Minibinder variants against nucleoside 2-deoxyribosyltransferase

The target is nucleoside 2-deoxyribosyltransferase from Megasphaera.

Target sequence: MHHYLVYVSHKYGGRDYNVEKARKICCDLAEQLPEVLFIPALSVTCRRYSRRHYADDLSLLLELESRCDVVYMTEDWESSLGCQTEYEFAKRNGIPVAESYPELLAILNSLDREELK

Starting binder sequence: PPRLSQAQLEAMSAEERAALKDKILDGLEEIKDGEGPGARALRKTLENKFIDLLIFNRQQAKKQ

This is the structural model for those sequences.
Amino acid sequence: MHHYLVYVSHKYGGRDYNVEKARKICCDLAEQLPEVLFIPALSVTCRRYSRRHYADDLSLLLELESRCDVVYMTEDWESSLGCQTEYEFAKRNGIPVAESYPELLAILNSLDREELK
Amino acid sequence: PPRLSQAQLEAMSAEERAALKDKILDGLEEIKDGEGPGARALRKTLENKFIDLLIFNRQQAKKQ
């Protein structure tokens, strides 16, 4: 497989600037790794923010996450319940998790080696 | 911190799980900036239960 799907987990807190930051992170990553599809999770759901919509949207986003090859945790993800949920889900379902760019590269290289067998 | 077990979640109806989700979110909002050790312990408990519930709900949606 040459086109990995990477789920980018970013804190939200109901703040539009977090959506923009997550999108920028995905853009920067894509410049470095143009063969990888980075998915800014905060930009995927379109409902107006509310506490209830957020929880329901997070449930739907776990479905998207389950279909990704790697989960990438952004800075300060530990302070976010949404990010904690995404992290725990990945761990329970055996989806590789990167908490830094070097870890992301290591995981992607590992997946490429599997592809070459 | 206490967690929701698979058996506890399975024993609930879908309506009971939805109500529990709302109660957890209400509780988290009520204490959102609390700093005392009691508030921190309760927040962690509620967060852990939220995580367990959401992962269970996704597993239920995946089932056939």
């Amino acid at each position: 497989m040459h086109h990995y799907l990477v789920y980018v987990s970013h804190k939200y807190g109901g703040r539009d600037y977090n959506v923009e930051k997550a999108r920028k992170i995905c853009c920067d990553l894509a410049e470095q790794l143009p063969e990888v599809l980075f998915i800014p999770a905060l930009s995927v759901t379109c409902r107006r923010y509310s506490r209830r919509h957020y929880a329901d949207d997070l449930s739907l986003l776990l479905e998207l996450e389950s279909r990704c090859d790697v989960v990438y945790m952004t800075e300060d993800w530990e302070s976010s319940l949404g990010c904690q949920t995404e992290y725990e889900f990945a761990k329970r379902n055996g989806i590789p998790v990167a908490e830094s760019y070097p870890e992301l590269l290591a995981i992607l290289n590992s997946l490429d080696r599997e592809e070459l067998k | 911190p206490p967690r929701l077990s698979q058996a506890q979640l399975e024993a609930m109806s879908a309506e009971e799980r939805a109500a529990l989700k709302d109660k957890i979110l209400d509780g988290l909002e009520e204490i959102k900036d609390g700093e005392g050790p009691g508030a921190r312990a309760l927040r962690k408990t509620l967060e852990n239960k939220f995580i367990d519930l959401l992962i269970f709900n996704r597993q239920q949606a995946k089932k056939q």

All structures here are computed, so every effect on binding is a prediction rather than a measurement.

1. The first candidate makes four swaps in the starting binder, the initial template: L to F at position 25, F to I at 50, I to W at 51 and R to Q at 58. It is predicted to weaken binding greatly. In the template, F50 and I51 meet target L81 and its neighbors, while binder R58 forms a salt bridge with target E63. The candidate cannot be placed reliably, but reshaped nonpolar contacts and the lost charge may both contribute. The template stays.

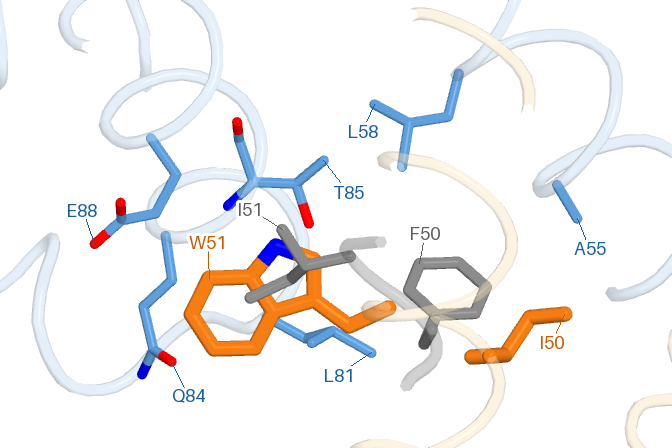
I to W at position 51 and F to I at 50 near target L58, L81 and T85, with old side chains gray, new ones orange and target residues blue. Each close-up shows one of several predicted models, with close polar atoms joined by dashes; some don't hold up in repeat predictions, and the text doesn't count them.

2. The swaps are D to E at position 26, K to S at 44, F to Y at 50 and L to I at 54. The predicted effect is negative. Template D26 pairs with target R51 and R52, and template F50 and L54 both lie against target L58. With the new binding geometry uncertain, no single swap can be blamed, and none is kept.

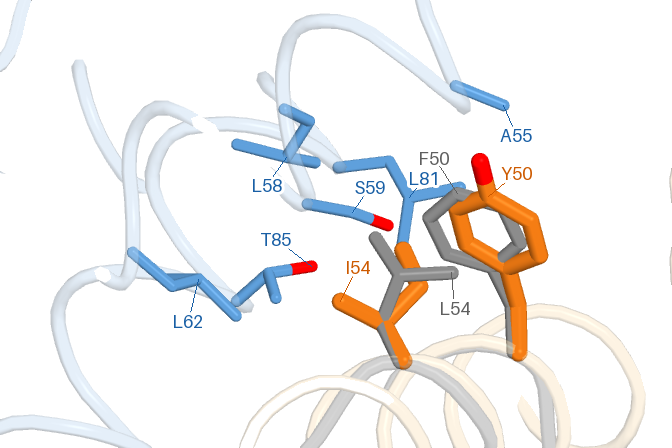
F to Y at position 50 and L to I at 54, overlaid on the template's pose near target A55, L58, L81 and T85.

3. A lone swap, I to N at position 51, is computed to be strongly unfavorable. Binder I51 rests against target L81, Q84, T85 and E88. No dependable complex emerges for the candidate, but a polar amide probably pays a price for leaving water while replacing little of the isoleucine's nonpolar contact. The template keeps I51.

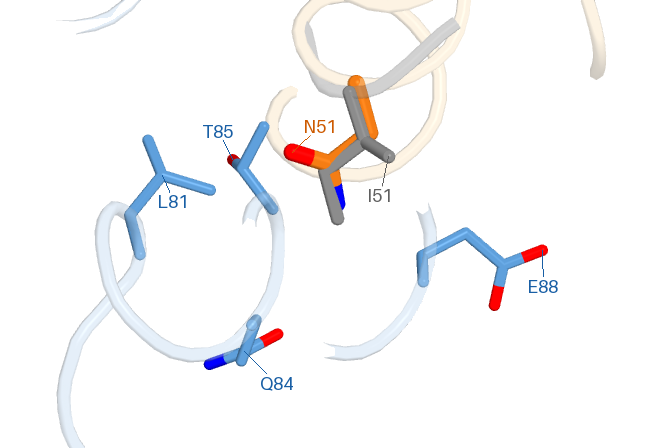
I to N at position 51, overlaid on the template's pose beside target L81, Q84, T85 and E88.

4. Changing L to Y at position 25 is predicted to weaken binding. Binder L25, on helix 2, contacts target R51 and A55. The larger, rigid ring may fit that spot poorly, although its placement is too uncertain to confirm this. Leucine stays.

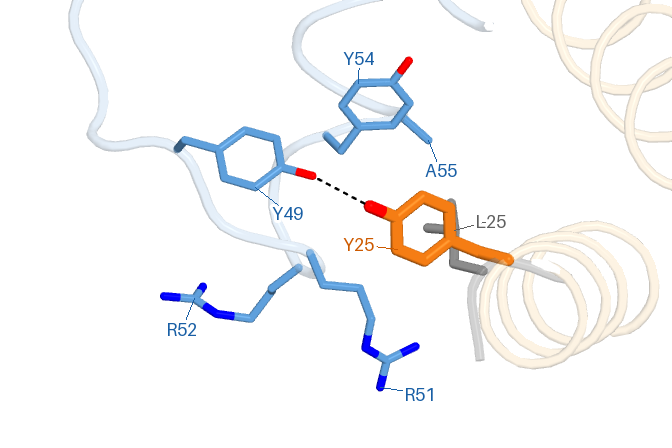
L to Y at position 25, near target R51, R52, Y54 and A55.

5. This candidate combines R to H at position 3, E to K at 47 and F to L at 50, and is computed to be unfavorable. Template R3 sits near the like-charged target R92, while template E47 and F50 touch target L81. Losing the aromatic ring could outweigh any relief of repulsion, but the new contacts are unresolved. The template is unchanged.

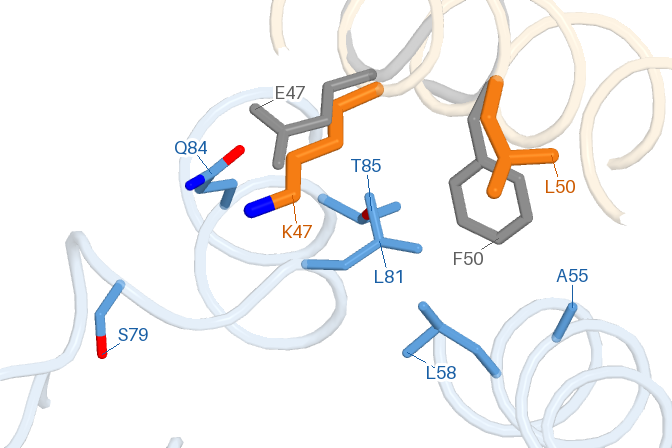
F to L at position 50 and E to K at 47, near target A55, L58, L81 and Q84.

6. With K to R at position 21, F to Y at 50, and I to V at both 51 and 55, the predicted effect is strongly negative. The two template isoleucines cover a target helix from L81 to R92. Each valine is a carbon shorter and may cover it less well, though there is no trustworthy pose to check. All four swaps are dropped.

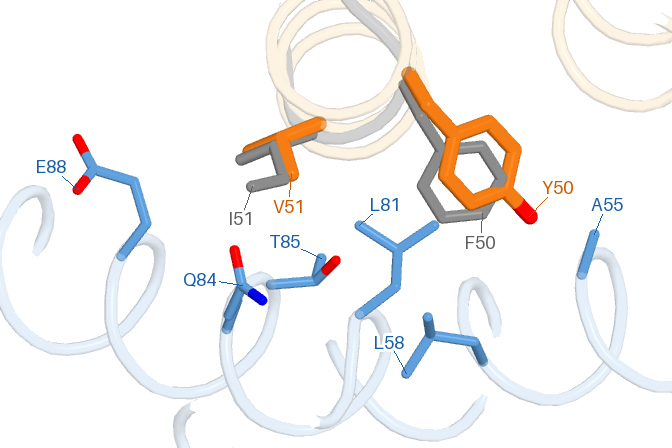
I to V at position 51 and F to Y at 50, overlaid on the template's pose near target L58, L81, T85 and E88.

7. Swapping D to E at position 26, F to Y at 50 and Q to E at 60 is predicted to weaken binding sharply. Template Q60 has no stable target contact, and the other swaps recur from candidate 2. A tyrosine hydroxyl may be ill suited to nonpolar target A55, L58 and L81, but that swap is not isolated and the pose is uncertain. The template stands.

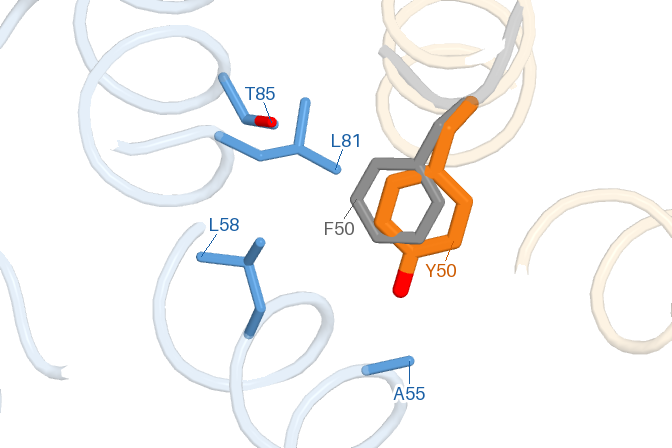
F to Y at position 50, overlaid on the template's pose among target A55, L58, L81 and T85.

8. A lone swap, L to T at position 54, is predicted to strengthen binding. Threonine touches target L58 and T85 just as leucine does, and binder R58 loses some close contact with target E63, so the contacts do not explain the gain. A side chain that branches nearer the backbone may simply fit better. This candidate becomes the template.

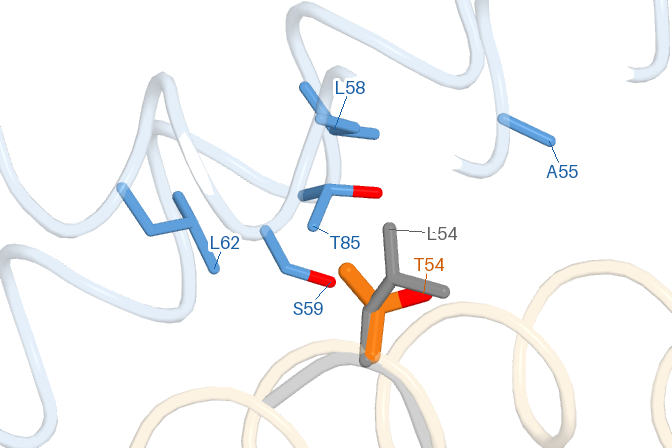
L to T at position 54, near target L58, S59, L62 and T85.

9. The candidate carries K to N at position 21, D to E at 22, L to M at 28 and I to M at 51. It is computed to be highly unfavorable. Template K21 hydrogen-bonds to the backbone of target A55 and pairs with target D56. Asparagine lacks that charge, and flexible methionine may be a poor substitute for binder I51. Neither explanation can be checked without a reliable complex, and the swaps are discarded.

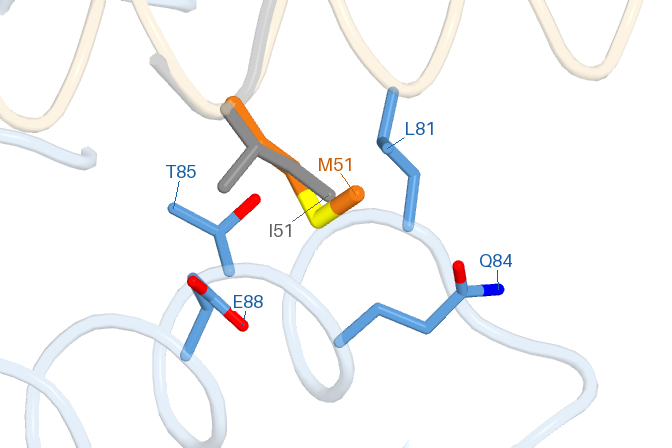
I to M at position 51, beside target L81, Q84, T85 and E88.

10. Together, K to G at position 21, E to F at 29, F to I at 50 and I to M at 55 are predicted to weaken binding greatly. They remove the charges that pair with target D56 and R51, and reshape side chains facing target L58 and F89. Glycine may also loosen binder helix 2. The candidate's position on the target is unresolved, and the template is retained.

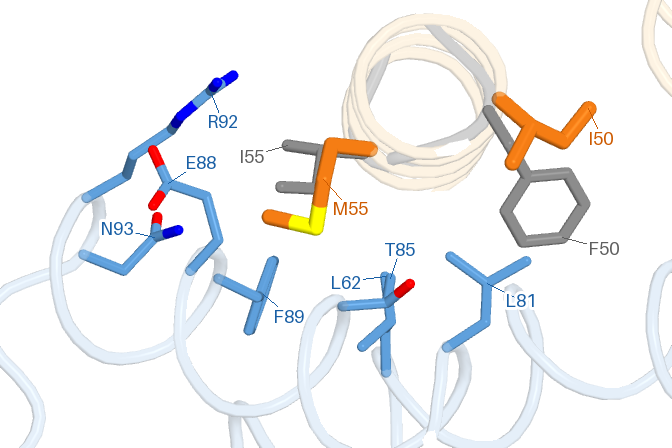
I to M at position 55 and F to I at 50, overlaid on the template's pose near target L81, E88, F89 and R92.

11. For Q to E at position 59, the predicted effect is about neutral. Both side chains only graze target N93, so the added charge probably has little to act on at this edge of the interface. The template keeps glutamine.

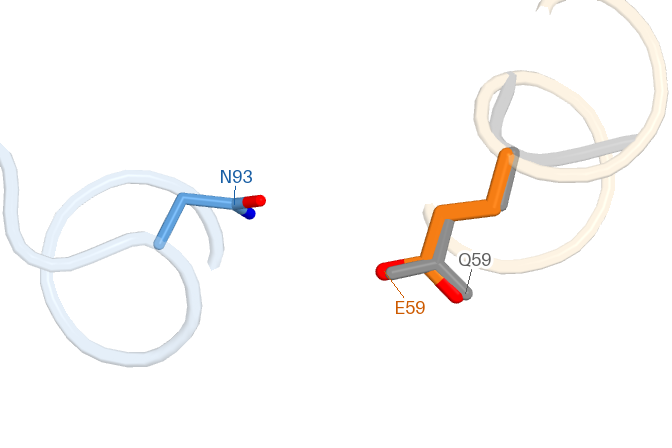
Q to E at position 59, beside target N93.

12. The combination of D to E at position 22, E to Q at 29 and E to R at 47 is computed to be unfavorable. Binder E22 preserves the salt bridge to target R52, and binder R47 still lies against target L81. Binder Q29, however, gives up a salt bridge and only brushes target R51. That loss is a plausible cause, though the charge reversal at 47 may matter too. Nothing carries forward.

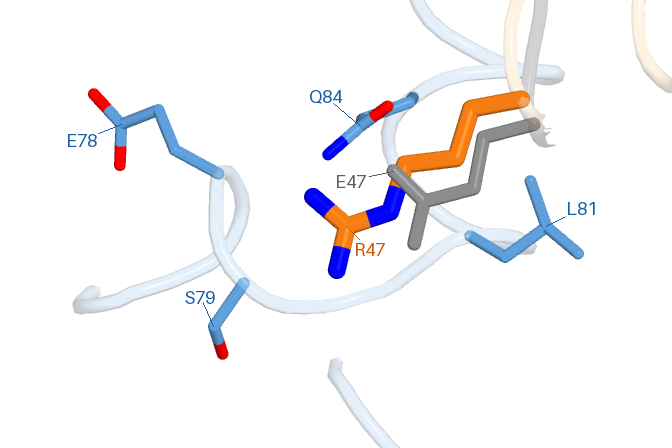
E to R at position 47, near target E78, S79, L81 and Q84.

13. Here the swaps are K to M at position 21, F to R at 50 and T to M at 54. The predicted effect is large and negative. Arginine brings a charge to where template F50 meets nonpolar target A55, L58 and L81, and binder M21 cannot form a salt bridge with target D56. Burying that charge seems costly, although the new arrangement is uncertain. The template holds.

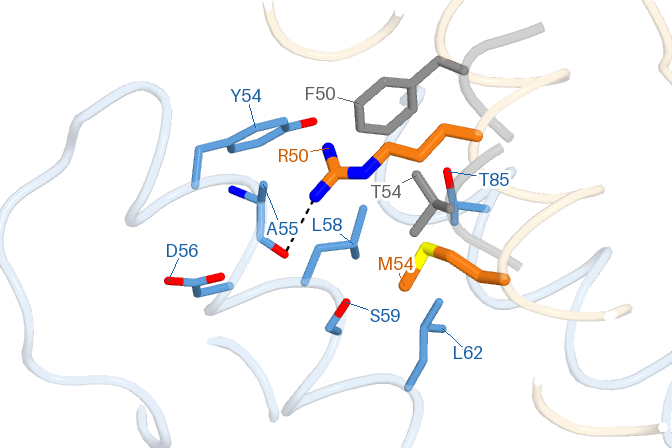
F to R at position 50 and T to M at 54, near target Y54, A55, L58 and T85.

14. This candidate has R to H at position 3, K to I at 21, E to F at 47 and T to I at 54. It is computed to be favorable. Binder I54 keeps target L58 and T85 and adds A55, S59 and L62, while binder F47 reaches target Q84 as well as L81. Binder H3 only skims target R92, perhaps easing repulsion. Binder I21 still touches target A55 but forfeits the hydrogen bond there and the salt bridge to D56.

Elsewhere, binder F50 gains target Y54, and binder D22 gains a backbone hydrogen bond with target R51. Binder D22 and D26 lose their salt bridges to target R52, and binder L25 leaves target A55. Broader nonpolar contact may outweigh these losses, but I54 also appears in candidate 2 and cannot take sole credit. All four swaps enter the template.

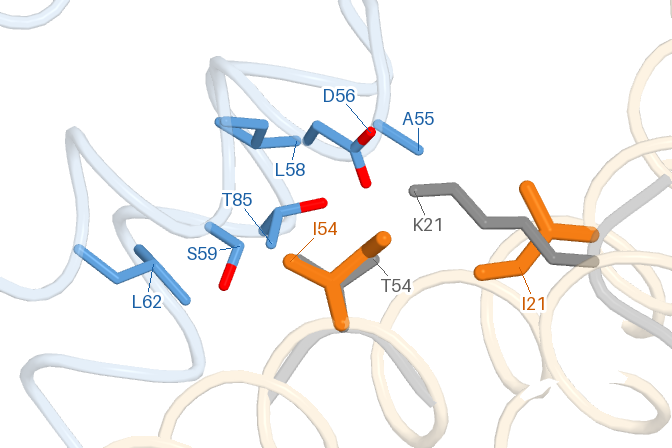
T to I at position 54 and K to I at 21, near target A55, D56, L58, S59 and L62.

15. Changing G to K at position 34, F to E at 47 and R to Y at 58 is predicted to strengthen binding. Like the arginine, binder Y58 contacts target L62 and F89 and hydrogen-bonds to S66. It replaces the salt bridge to target E63 with close contact and a hydrogen bond, and adds a backbone hydrogen bond with target S59. A ring tipped with a hydroxyl seems suited to this partly polar patch, though the swap is not isolated. The restored binder E47 touches target L81 and hydrogen-bonds to Q84, binder loop position 34 still makes no lasting contact, and binder I54 loses target L62. This is the new template.

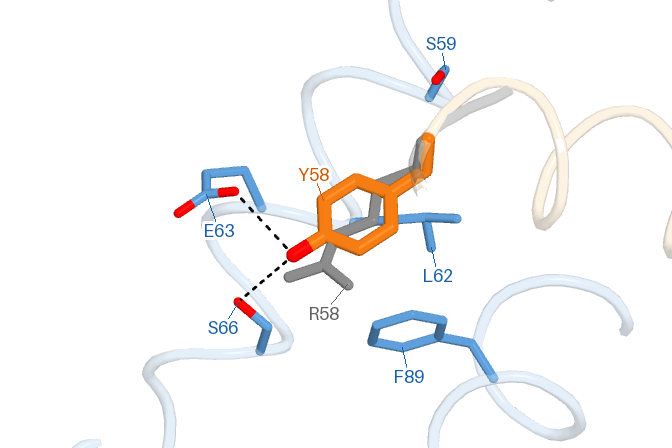
R to Y at position 58, among target S59, L62, E63, S66 and F89.

16. With D to Q at position 26, D to E at 52 and I to Q at 55, the predicted effect is negative. The salt bridges from binder D26 to target R51 and from binder D52 to target R92 both fade to glancing contacts. Since glutamate keeps the charge, side-chain length appears to matter for the latter. Binder Q55 retains target F89 and R92 but loses E88. The swaps are set aside.

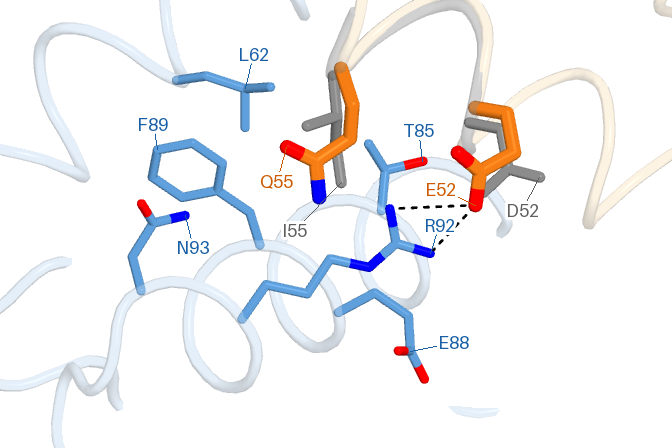
I to Q at position 55 and D to E at 52, near target E88, F89 and R92.

17. The set of L to A at position 25, D to V at 26, and I to V at both 51 and 55 is computed to be strongly unfavorable. Binder A25 hardly reaches target R51, and binder V26 loses the salt bridge to it. Binder V51 keeps its partners, but V55 retains only target F89. Binder F50 also loses target L58, although binder E47 gains contact with target Q84. Thinner coverage across both binder helices is the likely cost, and the template stays.

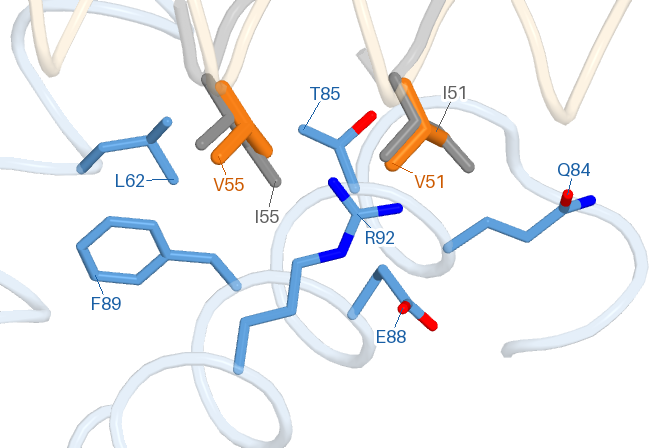
I to V at positions 51 and 55, near target Q84, T85, E88, F89 and R92.

18. Swapping E to T at position 47, I to Y at 54 and Y to A at 58 is predicted to weaken binding greatly. Binder A58 keeps only target L62, losing F89 and the hydrogen bonds to S59, E63 and S66. Binder T47 loses the hydrogen bond to target Q84, and binder Y54 trades target S59 and T85 for L62. New hydrogen bonds from binder Y54 to the target A55 backbone and from binder K62 to target S66 apparently do not compensate. None of the swaps is adopted.

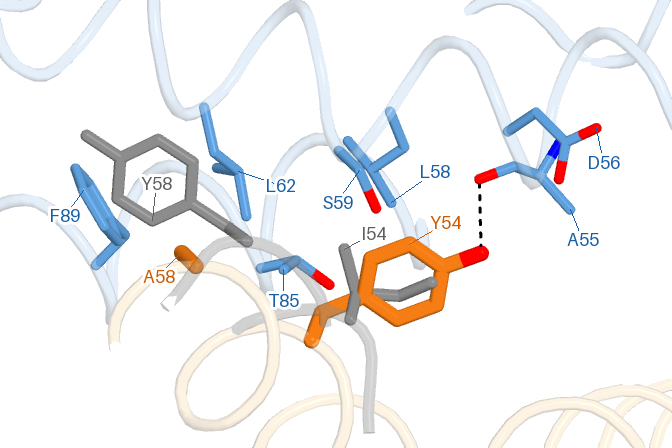
I to Y at position 54 and Y to A at 58, near target A55, S59, L62, T85 and F89.

The best design is candidate 15, predicted to bind far better than the start. Its net swaps are R to H at position 3, K to I at 21, G to K at 34, L to I at 54 and R to Y at 58.

Final binder sequence: PPHLSQAQLEAMSAEERAALIDKILDGLEEIKDKEGPGARALRKTLENKFIDLIIFNYQQAKKQ

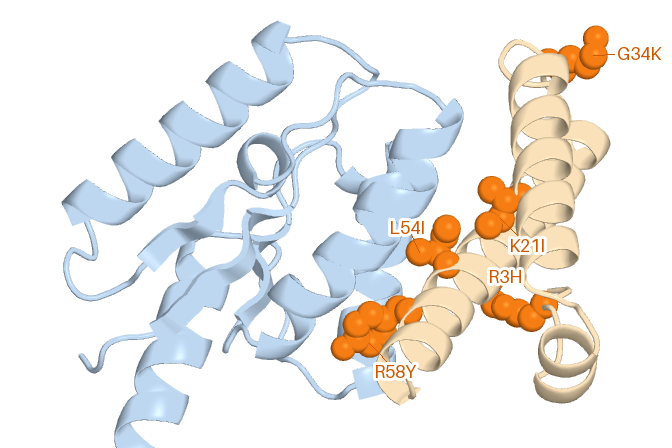
The whole final complex, with the target pale blue, the binder pale orange and side chains that differ from the start as orange spheres.

The predictions favor a largely nonpolar face on binder helix 3: F50 against target Y54, L58 and L81, I51 against target Q84, T85 and E88, and I55 against target E88, F89 and R92. At binder position 54, they favor a compact side chain branched near the backbone, with threonine supported alone and isoleucine only in combination. Tyrosine at binder position 58, also supported in combination, joins contact with target L62 and F89 to hydrogen bonds with E63 and S66.

Around this core, the favored design pairs binder D26, D52 and K62 with target R51, R92 and E63, respectively, and hydrogen-bonds binder E47 to target Q84. On helix 2, aliphatic I21 and L25 meet target A55 and R51. Single swaps argue against asparagine at binder position 51 and tyrosine at 25. Less directly, the combined swaps argue against replacing binder F50 or I55, cutting Y58 down to alanine, or neutralizing the acidic side chains that face target R51.